Scientist: The target is bacterioferritin from Eubacteriales: MAVTSNHVIYRGYTDSSPYPPIRIQAPNKDYANILMDDLAGPKGEFTAMIMYFYQHNMAGKDSGDYGAVIMRIAIAELHHMDILTAVIRKLGGNPQFRGSSKSNKRYWNANSVSYSQDLCKSLKIALEGENHAIEAYENHIQIIEDPNIKNILTRIVVDEKLHKNYITQMIEKYCT

The starting antibody Fv, numbered sequentially along each chain, is: VH: EVQLVESGGGLIQPGGSLRLSCAASGLAIKNLDVHWVRQAPGKGLEWVSVLNFQGNAYYADSVKGRFTISRNNSKNTLYLQMNSLRAEDTAIYYCARSFPGRLDSWGQGTLVTVSS VL: DIQMTQSPSSVSASVGDRVTITCRASQGIEDELAWYQQKPGKAPQLLIYAADTLESGVPPRFSGSGSGTDFTLTITSLQPEDFASYYCQQSYDERRWTFGGGTKVEIK

The two are predicted to dock like this:
């Protein structure tokens, strides 16, 4: 019997625990503005998702399972975008793909994406992105007082640490 | 290069206890998913347990409730505490590091013999 | 538990022969299948993962194929260093990995 399809349907590279319910204490446009950077600031989730999608499509055979895993990571970042969008809307924001007031509300564009095709450069750029995401979320957890939002961001950080762990081990194995 | 070295095997009576160690070098064990796999003399491989980097542990049914996997990050060492040992636990015990779906680095094993 | 049934249990072959080993899962496991080689007195070594991806440094005479429930390891030109035991392993159940029973390849 001939095999007719080899398209892989990927699952997100996420922790197995469920995401918390999308709840807020009260509308708060300052909090919405903070989360806009996480959504679509230059180093936010949209940049990560698109960059990892590109890396997936450009990964060579000599990259172990990186091509597959980085696509699963991209899908996880899309889940994070979905969650952030829901939170921003409840807070009274409009989740357009643009950063906060700190970025002059500039619309996202493809110049935020690295197009490196070298495995080790791609891994190091990915590690930098994961470190930035963790630091940004942890800072936002400290300054946002709504415990529902803290729980949501904390759960997203669990996924980012999972991504960081995989990427770090890939660097150690392939980039000596 | 990651290296794993098991120790603590030996001869023990049924019902006894033994703790195996797996010393890691080249990588920090806190960042690793590490497994125990055993092989009875003349038999095949049997997966025993995993401790993932997040600290979650899972066990084969044959050892659940009797064995406990743990680690000490400051000593860079994984442990397998084996209680209520049985003759069928006699095996060479390997520790092995995983990437998704595979065990890419293995120790050389330590022999545990359970006999009266 | 997902049972992995491996066959044959042993095979005798000559240098240069093509050797085929099969592994069947008791349920679909997608491509979550790895193959290991174990030489006498040594720890196992990874050969193939994700059903068909060769680990770095593994000679190209080894290949893997299959998906779902039926998987095959092929050695296309058997060499003296290839006599060993071979094991398949599923990782589809992340909480309960399992191995096949093994296949011993003997050089005739």
């Amino acid at each position: 019997m001939a095999v007719t399809s080899n398209h892989v349907i990927y699952r997100g590279y996420t922790d197995s625990s469920p995401y918390p319910p999308i709840r807020i204490q009260a509308p708060n446009k300052d909090y919405a503005n903070i989360l806009m950077d996480d959504l679509a600031g230059p180093k936010g989730e949209f940049t990560a998702m698109i960059m990892y999608f590109y890396q997936h499509n450009m990964a060579g055979k000599d990259s172990g399972d990186y091509g597959a895993v980085i696509m699963r990571i991209a899908i996880a970042e899309l889940h994070h975008m979905d969650i952030l969008t829901a939170v921003i809307r409840k807070l009274g924001g409009n989740p357009q793909f643009r950063g906060s007031s700190k970025s002059n509300k500039r619309y996202w564009n493809a110049n935020s994406v690295s197009y490196s095709q070298d495995l080790c450069k791609s891994l190091k750029i990915a590690l930098e992105g994961e470190n930035h995401a963790i630091e940004a979320y942890e800072n936002h957890i400290q300054i946002i007082e709504d415990p529902n939002i803290k729980n949501i961001l904390t759960r997203i950080v669990v996924d980012e640490k999972l991504h960081k762990n995989y990427i770090t081990q890939m660097i150690e194995k392939y980039c000596t | 290069e990651v290296q794993l070295v098991e120790s603590g095997g030996g001869l023990i009576q049924p019902g006894g206890s033994l703790r195996l160690s797996c010393a890691a070098s080249g990588l920090a064990i806190k960042n690793l998913d590490v497994h125990w796999v055993r092989q009875a003399p003349g038999k095949g491989l049997e997966w025993v347990s995993v401790l993932n980097f997040q600290g979650n542990a899972y066990y084969a049914d044959s050892v659940k409730g009797r064995f406990t996997i743990s680690r000490n990050n400051s000593k860079n060492t994984l442990y397998l505490q084996m209680n209520s040992l049985r003759a069928e636990d006699t095996a060479i015990y390997y520790c092995a590091r995983s990437f998704p779906g595979r065990l890419d680095s293995w120790g050389q094993g330590t022999l545990v013999t359970v006999s009266s | 538990d997902i049972q992995m049934t491996q066959s044959p249990s042993s095979v005798s072959a000559s240098v240069g022969d093509r050797v085929t080993i099969t592994c069947r899962a008791s349920q679909g496991i997608e491509d979550e299948l790895a193959w290991y080689q174990q030489k006498p007195g040594k720890a196992p070594q990874l050969l193939i993962y994700a059903a068909d991806t060769l680990e770095s440094g593994v000679p190209p005479r080894f290949s893997g194929s299959g998906s779902g429930t039926d998987f095959t390891l092929t050695i296309t030109s058997l060499q003296p260093e290839d006599f060993a035991s071979y094991y398949c392993q599923q990782s589809y159940d992340e909480r309960r990995w399992t191995f096949g029973g093994g296949t011993k390849v003997e050089i005739k």

All structures and binding effects here are computed, not measured.

How do heavy L27I, light Y49S and light E94N together alter the interaction? Heavy Leu27 rests against target Glu172, light Tyr49 against target Asp65, and light Glu94 grazes target Ser16.

Colleague: The predicted interaction is greatly diminished. The antibody cannot be placed reliably, so no single replacement can be blamed.

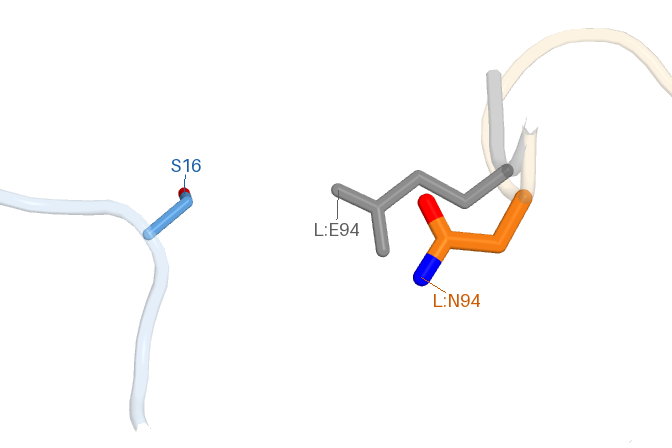
Light E94N is overlaid on the earlier pose near target Ser16, with the old side chain gray, the new orange and the target blue. Throughout, dashed lines are the polar contacts of just the one model drawn; a bond that most other predictions lack is treated as absent in the text.

Scientist: Are heavy L27D, heavy P100G and light Y49F an upgrade over the start? The original residues touch target Glu172, Tyr166 and Asp65, respectively.

Colleague: No, they are a large predicted downgrade, with no dependable pose. Aspartate might repel target Glu172 and glycine might loosen CDR-H3, but their effects aren't separable.

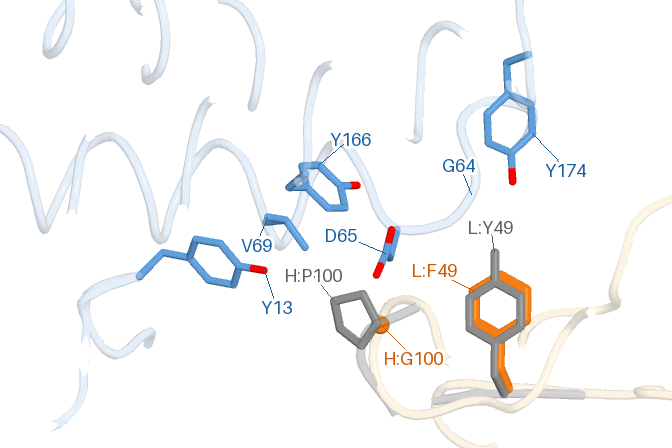
Light Y49F and heavy P100G are overlaid on the earlier pose near target Asp65, Val69 and Tyr166.

Scientist: Does light R95Q improve affinity? This CDR-L3 arginine only brushes target Ser16.

Colleague: No, predicted affinity drops, so we keep the start. The placement becomes uncertain, which that marginal contact doesn't explain.

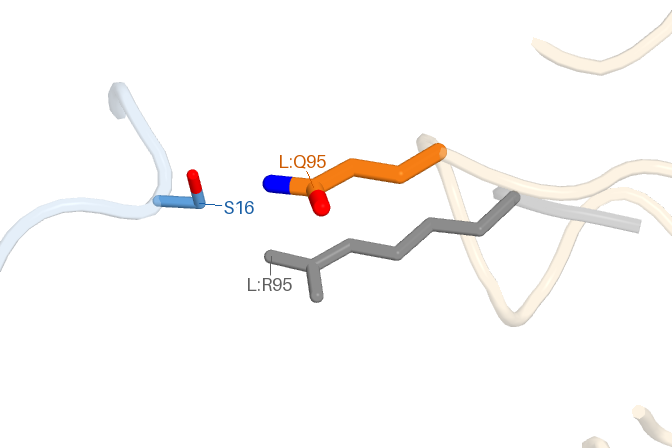
Light R95Q is shown beside target Ser16.

Scientist: Is combining heavy Q54R, heavy P100V and light E30L beneficial, detrimental or neutral? Heavy Gln54 skims target Asp15, Val158 and Leu162, heavy Pro100 meets target Tyr166, and light Glu30 forms a salt bridge with target Arg11.

Colleague: Strongly beneficial in the prediction, making this the best design so far. Heavy Arg54 forms a salt bridge with target Asp15, heavy Val100 contacts target Tyr13 and Tyr166, and light Leu30 lies against target Arg11. Light Tyr92 gains a backbone hydrogen bond to that arginine, while target Lys173 loses its contact with heavy Phe99 and its salt bridges to heavy Asp104 and light Glu55. Engaging the target's N-terminal loop may outweigh those losses, though no replacement earns the credit alone.

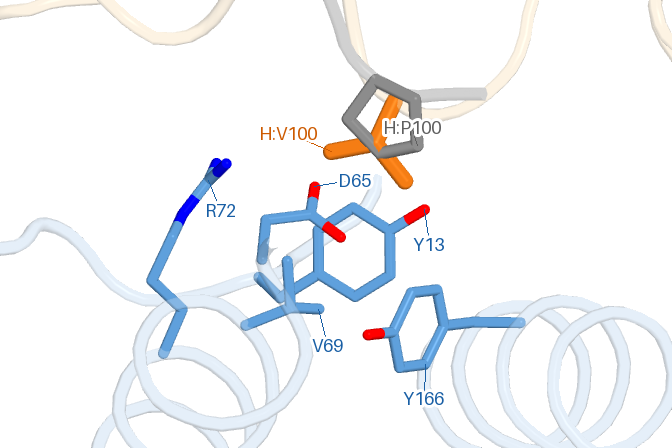
Heavy P100V appears with target Tyr13, Val69 and Tyr166.

Scientist: If we add heavy F99Y to that design, does it hold on differently? This CDR-H3 phenylalanine sits against target Tyr166 and Gln169.

Colleague: Yes, its predicted hold weakens. Tyrosine keeps both contacts, heavy Val100 reaches target Val69, and heavy Asp104 regains its salt bridge. However, heavy Leu27 leaves target Glu172, and heavy Asn31 loses a backbone hydrogen bond to target Gln169. Accommodating the hydroxyl may shift the heavy chain.

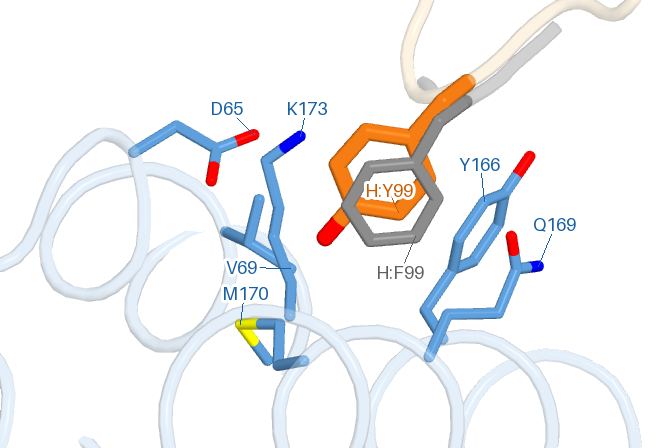
Heavy F99Y is shown among target Tyr166, Gln169 and Met170.

Scientist: How does heavy F53Q alter the interaction? This CDR-H2 ring lies across target Lys161, Leu162 and Asn165.

Colleague: The modelled interaction is sharply diminished. Glutamine scarcely reaches target Leu162 and Asn165, and heavy Leu27 loses target Glu172. Added packing of heavy Arg54 against target Asp15 and light Leu30 against target Ile9 doesn't compensate. This helical patch probably needs a broad nonpolar partner.

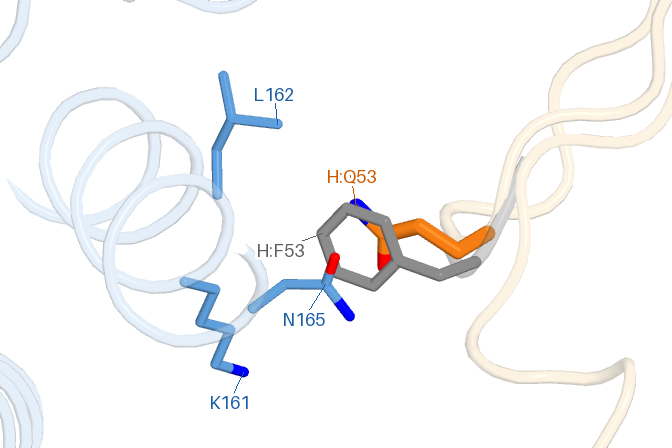
Heavy F53Q appears beside target Lys161, Leu162 and Asn165.

Scientist: Is light Y92A an upgrade over the best design so far? This CDR-L3 tyrosine leans on target Arg11 and makes a backbone hydrogen bond to it.

Colleague: No, it's a predicted downgrade. Alanine hardly touches the arginine, and the bond disappears. The ring likely both supplies contact surface and positions the backbone.

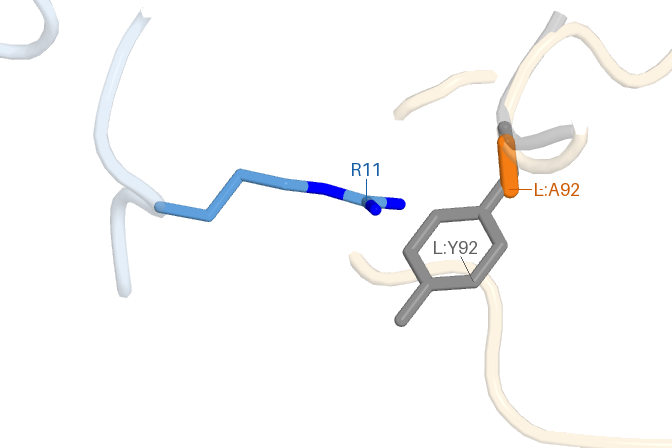
Light Y92A is shown with target Arg11.

Scientist: Do light L30E, Y49S and E94H improve affinity? Light Leu30 contacts target Arg11, framework residue light Tyr49 now just grazes target Asp65, and light Glu94 hydrogen-bonds to target Ser16.

Colleague: No, computed affinity falls. Histidine keeps the bond and adds packing against target Ser16, but glutamate only skims target Arg11 and serine has no consistent partner. Losing the leucine's packing may matter, although this design doesn't isolate it.

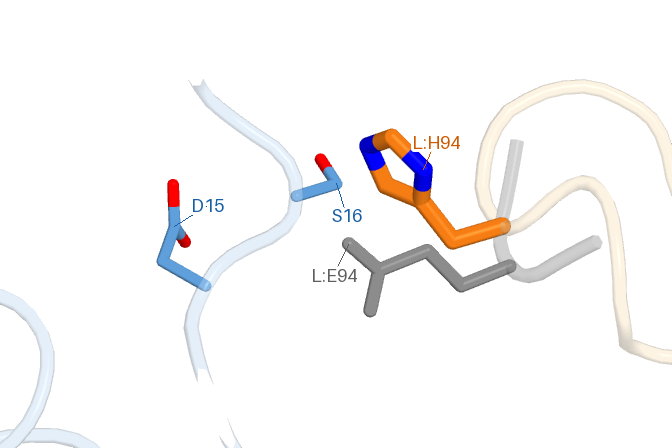
Light E94H appears near target Asp15 and Ser16.

Scientist: How would you label light L30W, which replaces the CDR-L1 leucine lying against target Arg11?

Colleague: Detrimental, by prediction. Tryptophan spreads over target Ile9, Tyr10 and Arg11, but light Tyr92 loses its backbone hydrogen bond. The bulk may disturb that neighboring interaction, costing more than the extra surface provides.

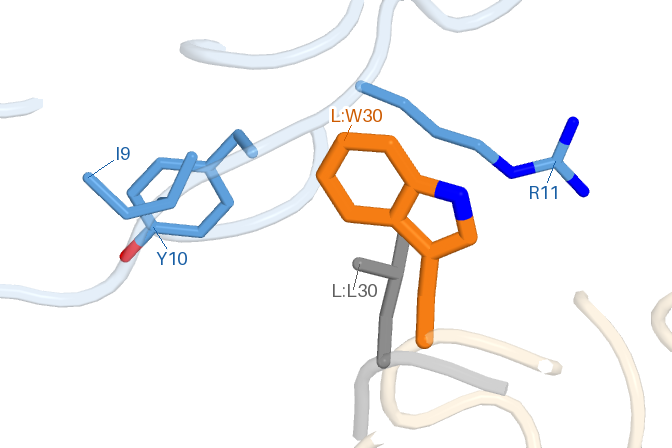
Light L30W is shown with target Ile9, Tyr10 and Arg11.

Scientist: Does heavy F53A change the hold? It removes the ring covering target Lys161, Leu162 and Asn165.

Colleague: Yes, the hold is expected to weaken. Alanine makes no lasting target contact, again suggesting that the ring matters. The setback is smaller than with glutamine, perhaps because alanine puts no polar group beside the patch.

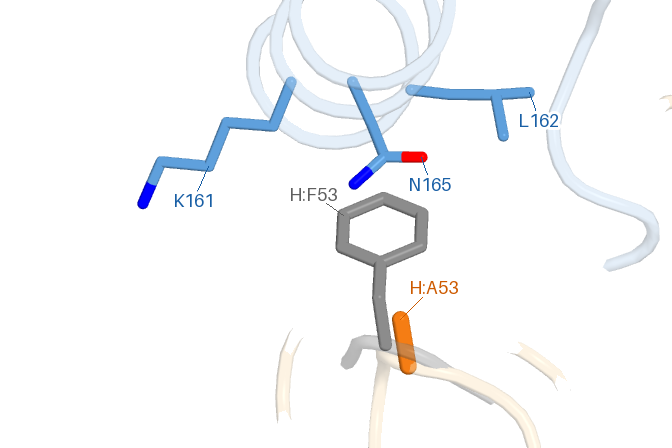
Heavy F53A appears with target Lys161, Leu162 and Asn165.

Scientist: What do heavy R54I, R97S and F99L do to the interaction? Heavy Arg54 pairs with target Asp15, heavy Arg97 hydrogen-bonds to target Gln169, and heavy Phe99 contacts target Tyr166 and Gln169.

Colleague: It is greatly diminished in the prediction, and no trustworthy arrangement emerges. Removing two polar partners and an aromatic ring together may leave too little anchoring.

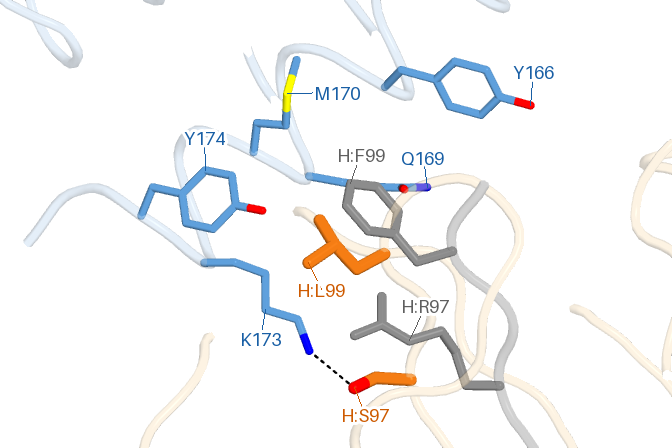
Heavy F99L and R97S are shown near target Tyr166, Gln169 and Met170.

Scientist: Is light W97F an upgrade? This CDR-L3 tryptophan has no persistent contact with the target.

Colleague: Yes, it's a predicted upgrade, and it joins the best design so far. Phenylalanine has no stable target contact either, but light Arg95 now forms a salt bridge with target Asp15 and rests against target Ser16, while heavy Val100 gains target Val69. The smaller ring may act indirectly, letting nearby loops settle.

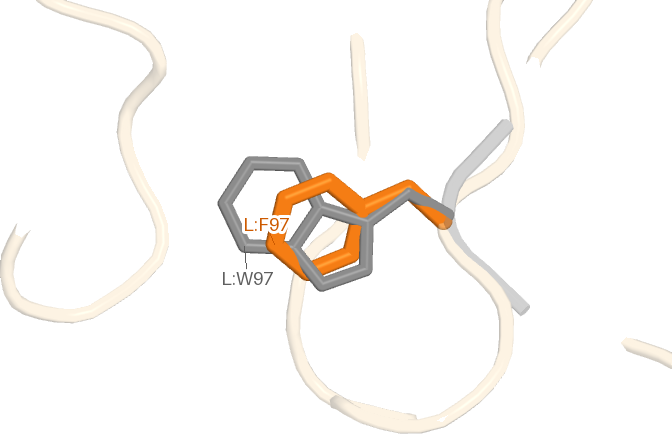
Light W97F is shown with no target residue close enough to draw.

Scientist: Does heavy V100L improve that design's affinity? The valine nestles against target Val69 and Tyr166.

Colleague: No, predicted affinity drops steeply. Leucine keeps both contacts and adds target Tyr13. Yet heavy Asn31 loses its bond to target Gln169, heavy Phe53 leaves target Lys161, and heavy Arg54 loses a hydrogen bond to the backbone of target Val158. The longer side chain may wedge the heavy chain away from the helix.

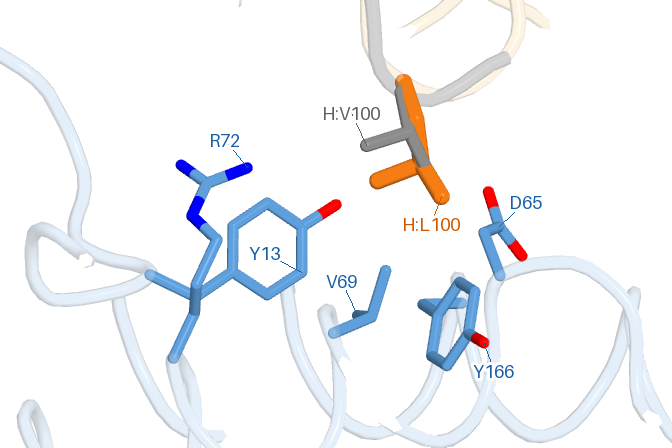
Heavy V100L appears among target Tyr13, Val69 and Tyr166.

Scientist: Is heavy F53S with light Y92D beneficial, detrimental or neutral? The phenylalanine covers target Lys161, Leu162 and Asn165, and the tyrosine engages target Arg11 through packing and a backbone bond.

Colleague: Severely detrimental, as modelled, with the antibody's position left uncertain. That fits the earlier losses from removing either ring. A negative charge near target Arg11 apparently cannot rescue the combination.

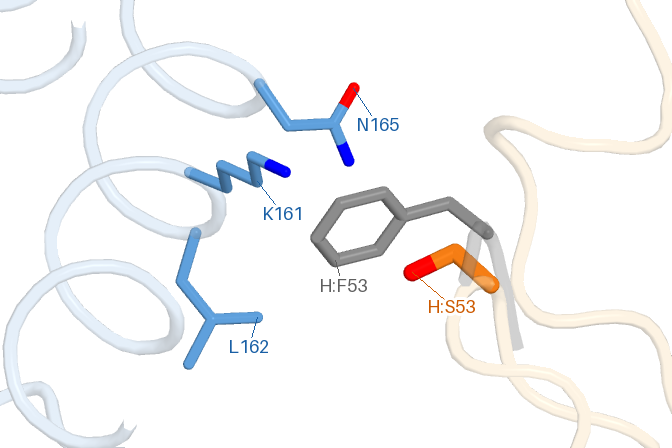
Heavy F53S is shown beside target Lys161, Leu162 and Asn165.

Scientist: With heavy N31L and R54L, does the binder hold on differently? Heavy Asn31, in CDR-H1, makes backbone hydrogen bonds to target Asn165 and Gln169. Heavy Arg54 pairs with target Asp15, touches target Val158 and bonds to its backbone.

Colleague: Yes, it is predicted to hold on better, and both replacements stay. Heavy Leu31 preserves the backbone bonds, while heavy Leu54 settles against target Lys161. Target Asp15 loses its salt bridges to both heavy position 54 and light Arg95, but light Glu94 gains one with target Arg11. Leucine may suit the lysine's hydrocarbon stem, though either replacement could drive the gain.

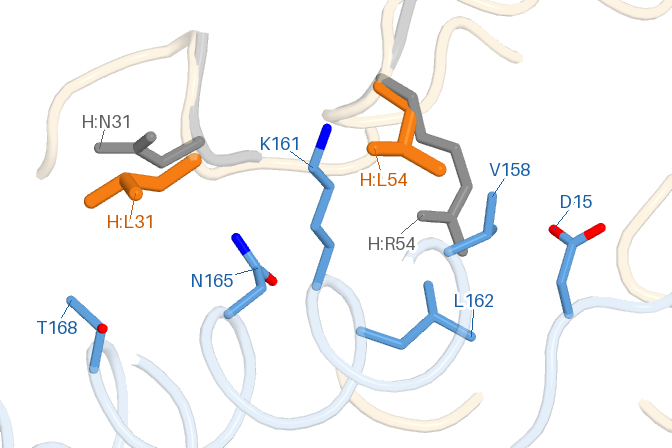
Heavy R54L and N31L appear with target Asp15, Val158, Lys161 and Asn165.

Scientist: Which design is best overall?

Colleague: That one, with far better predicted binding than the start and a confidently modelled interface. It carries heavy N31L, Q54L and P100V, plus light E30L and W97F: VH: EVQLVESGGGLIQPGGSLRLSCAASGLAIKLLDVHWVRQAPGKGLEWVSVLNFLGNAYYADSVKGRFTISRNNSKNTLYLQMNSLRAEDTAIYYCARSFVGRLDSWGQGTLVTVSS VL: DIQMTQSPSSVSASVGDRVTITCRASQGILDELAWYQQKPGKAPQLLIYAADTLESGVPPRFSGSGSGTDFTLTITSLQPEDFASYYCQQSYDERRFTFGGGTKVEIK

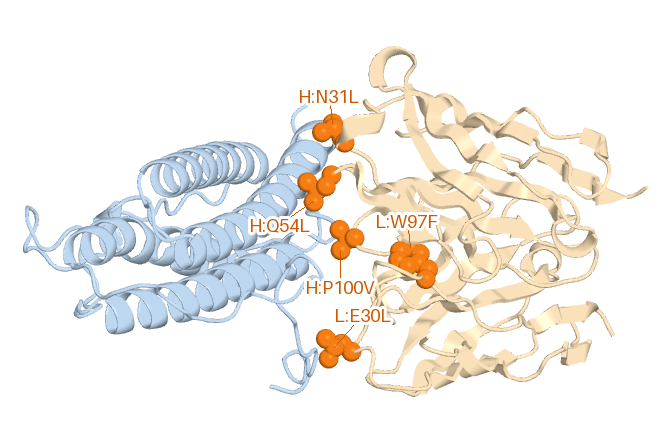
The final complex shows the target in pale blue, the binder in pale orange and side chains that differ from the start as orange spheres.

Scientist: What does this target want from a binder?

Colleague: The predictions favor closely fitted nonpolar side chains against its helices: heavy Phe53 over target Lys161, Leu162 and Asn165, heavy Phe99 over target Tyr166, Gln169 and Met170, and compact heavy Val100 against target Val69 and Tyr166. Heavy Leu27 and Leu54 extend that packing. Polar support comes from the backbone of heavy Leu31, heavy Arg97 bonding to target Gln169, and heavy Arg102 pairing with target Asp65.

Around target Arg11, they favor light Leu30 and aromatic Tyr92 for packing, with light Glu32 and Glu94 supplying opposite charge. Away from direct contact, light position 97 does better with phenylalanine than tryptophan.

They argue against removing the rings at heavy 53 or light 92, adding a hydroxyl at heavy 99, or enlarging heavy Val100 or light Leu30. Individual salt bridges appear negotiable, whereas extra bulk that disrupts neighboring hydrogen bonds is predicted to weaken binding.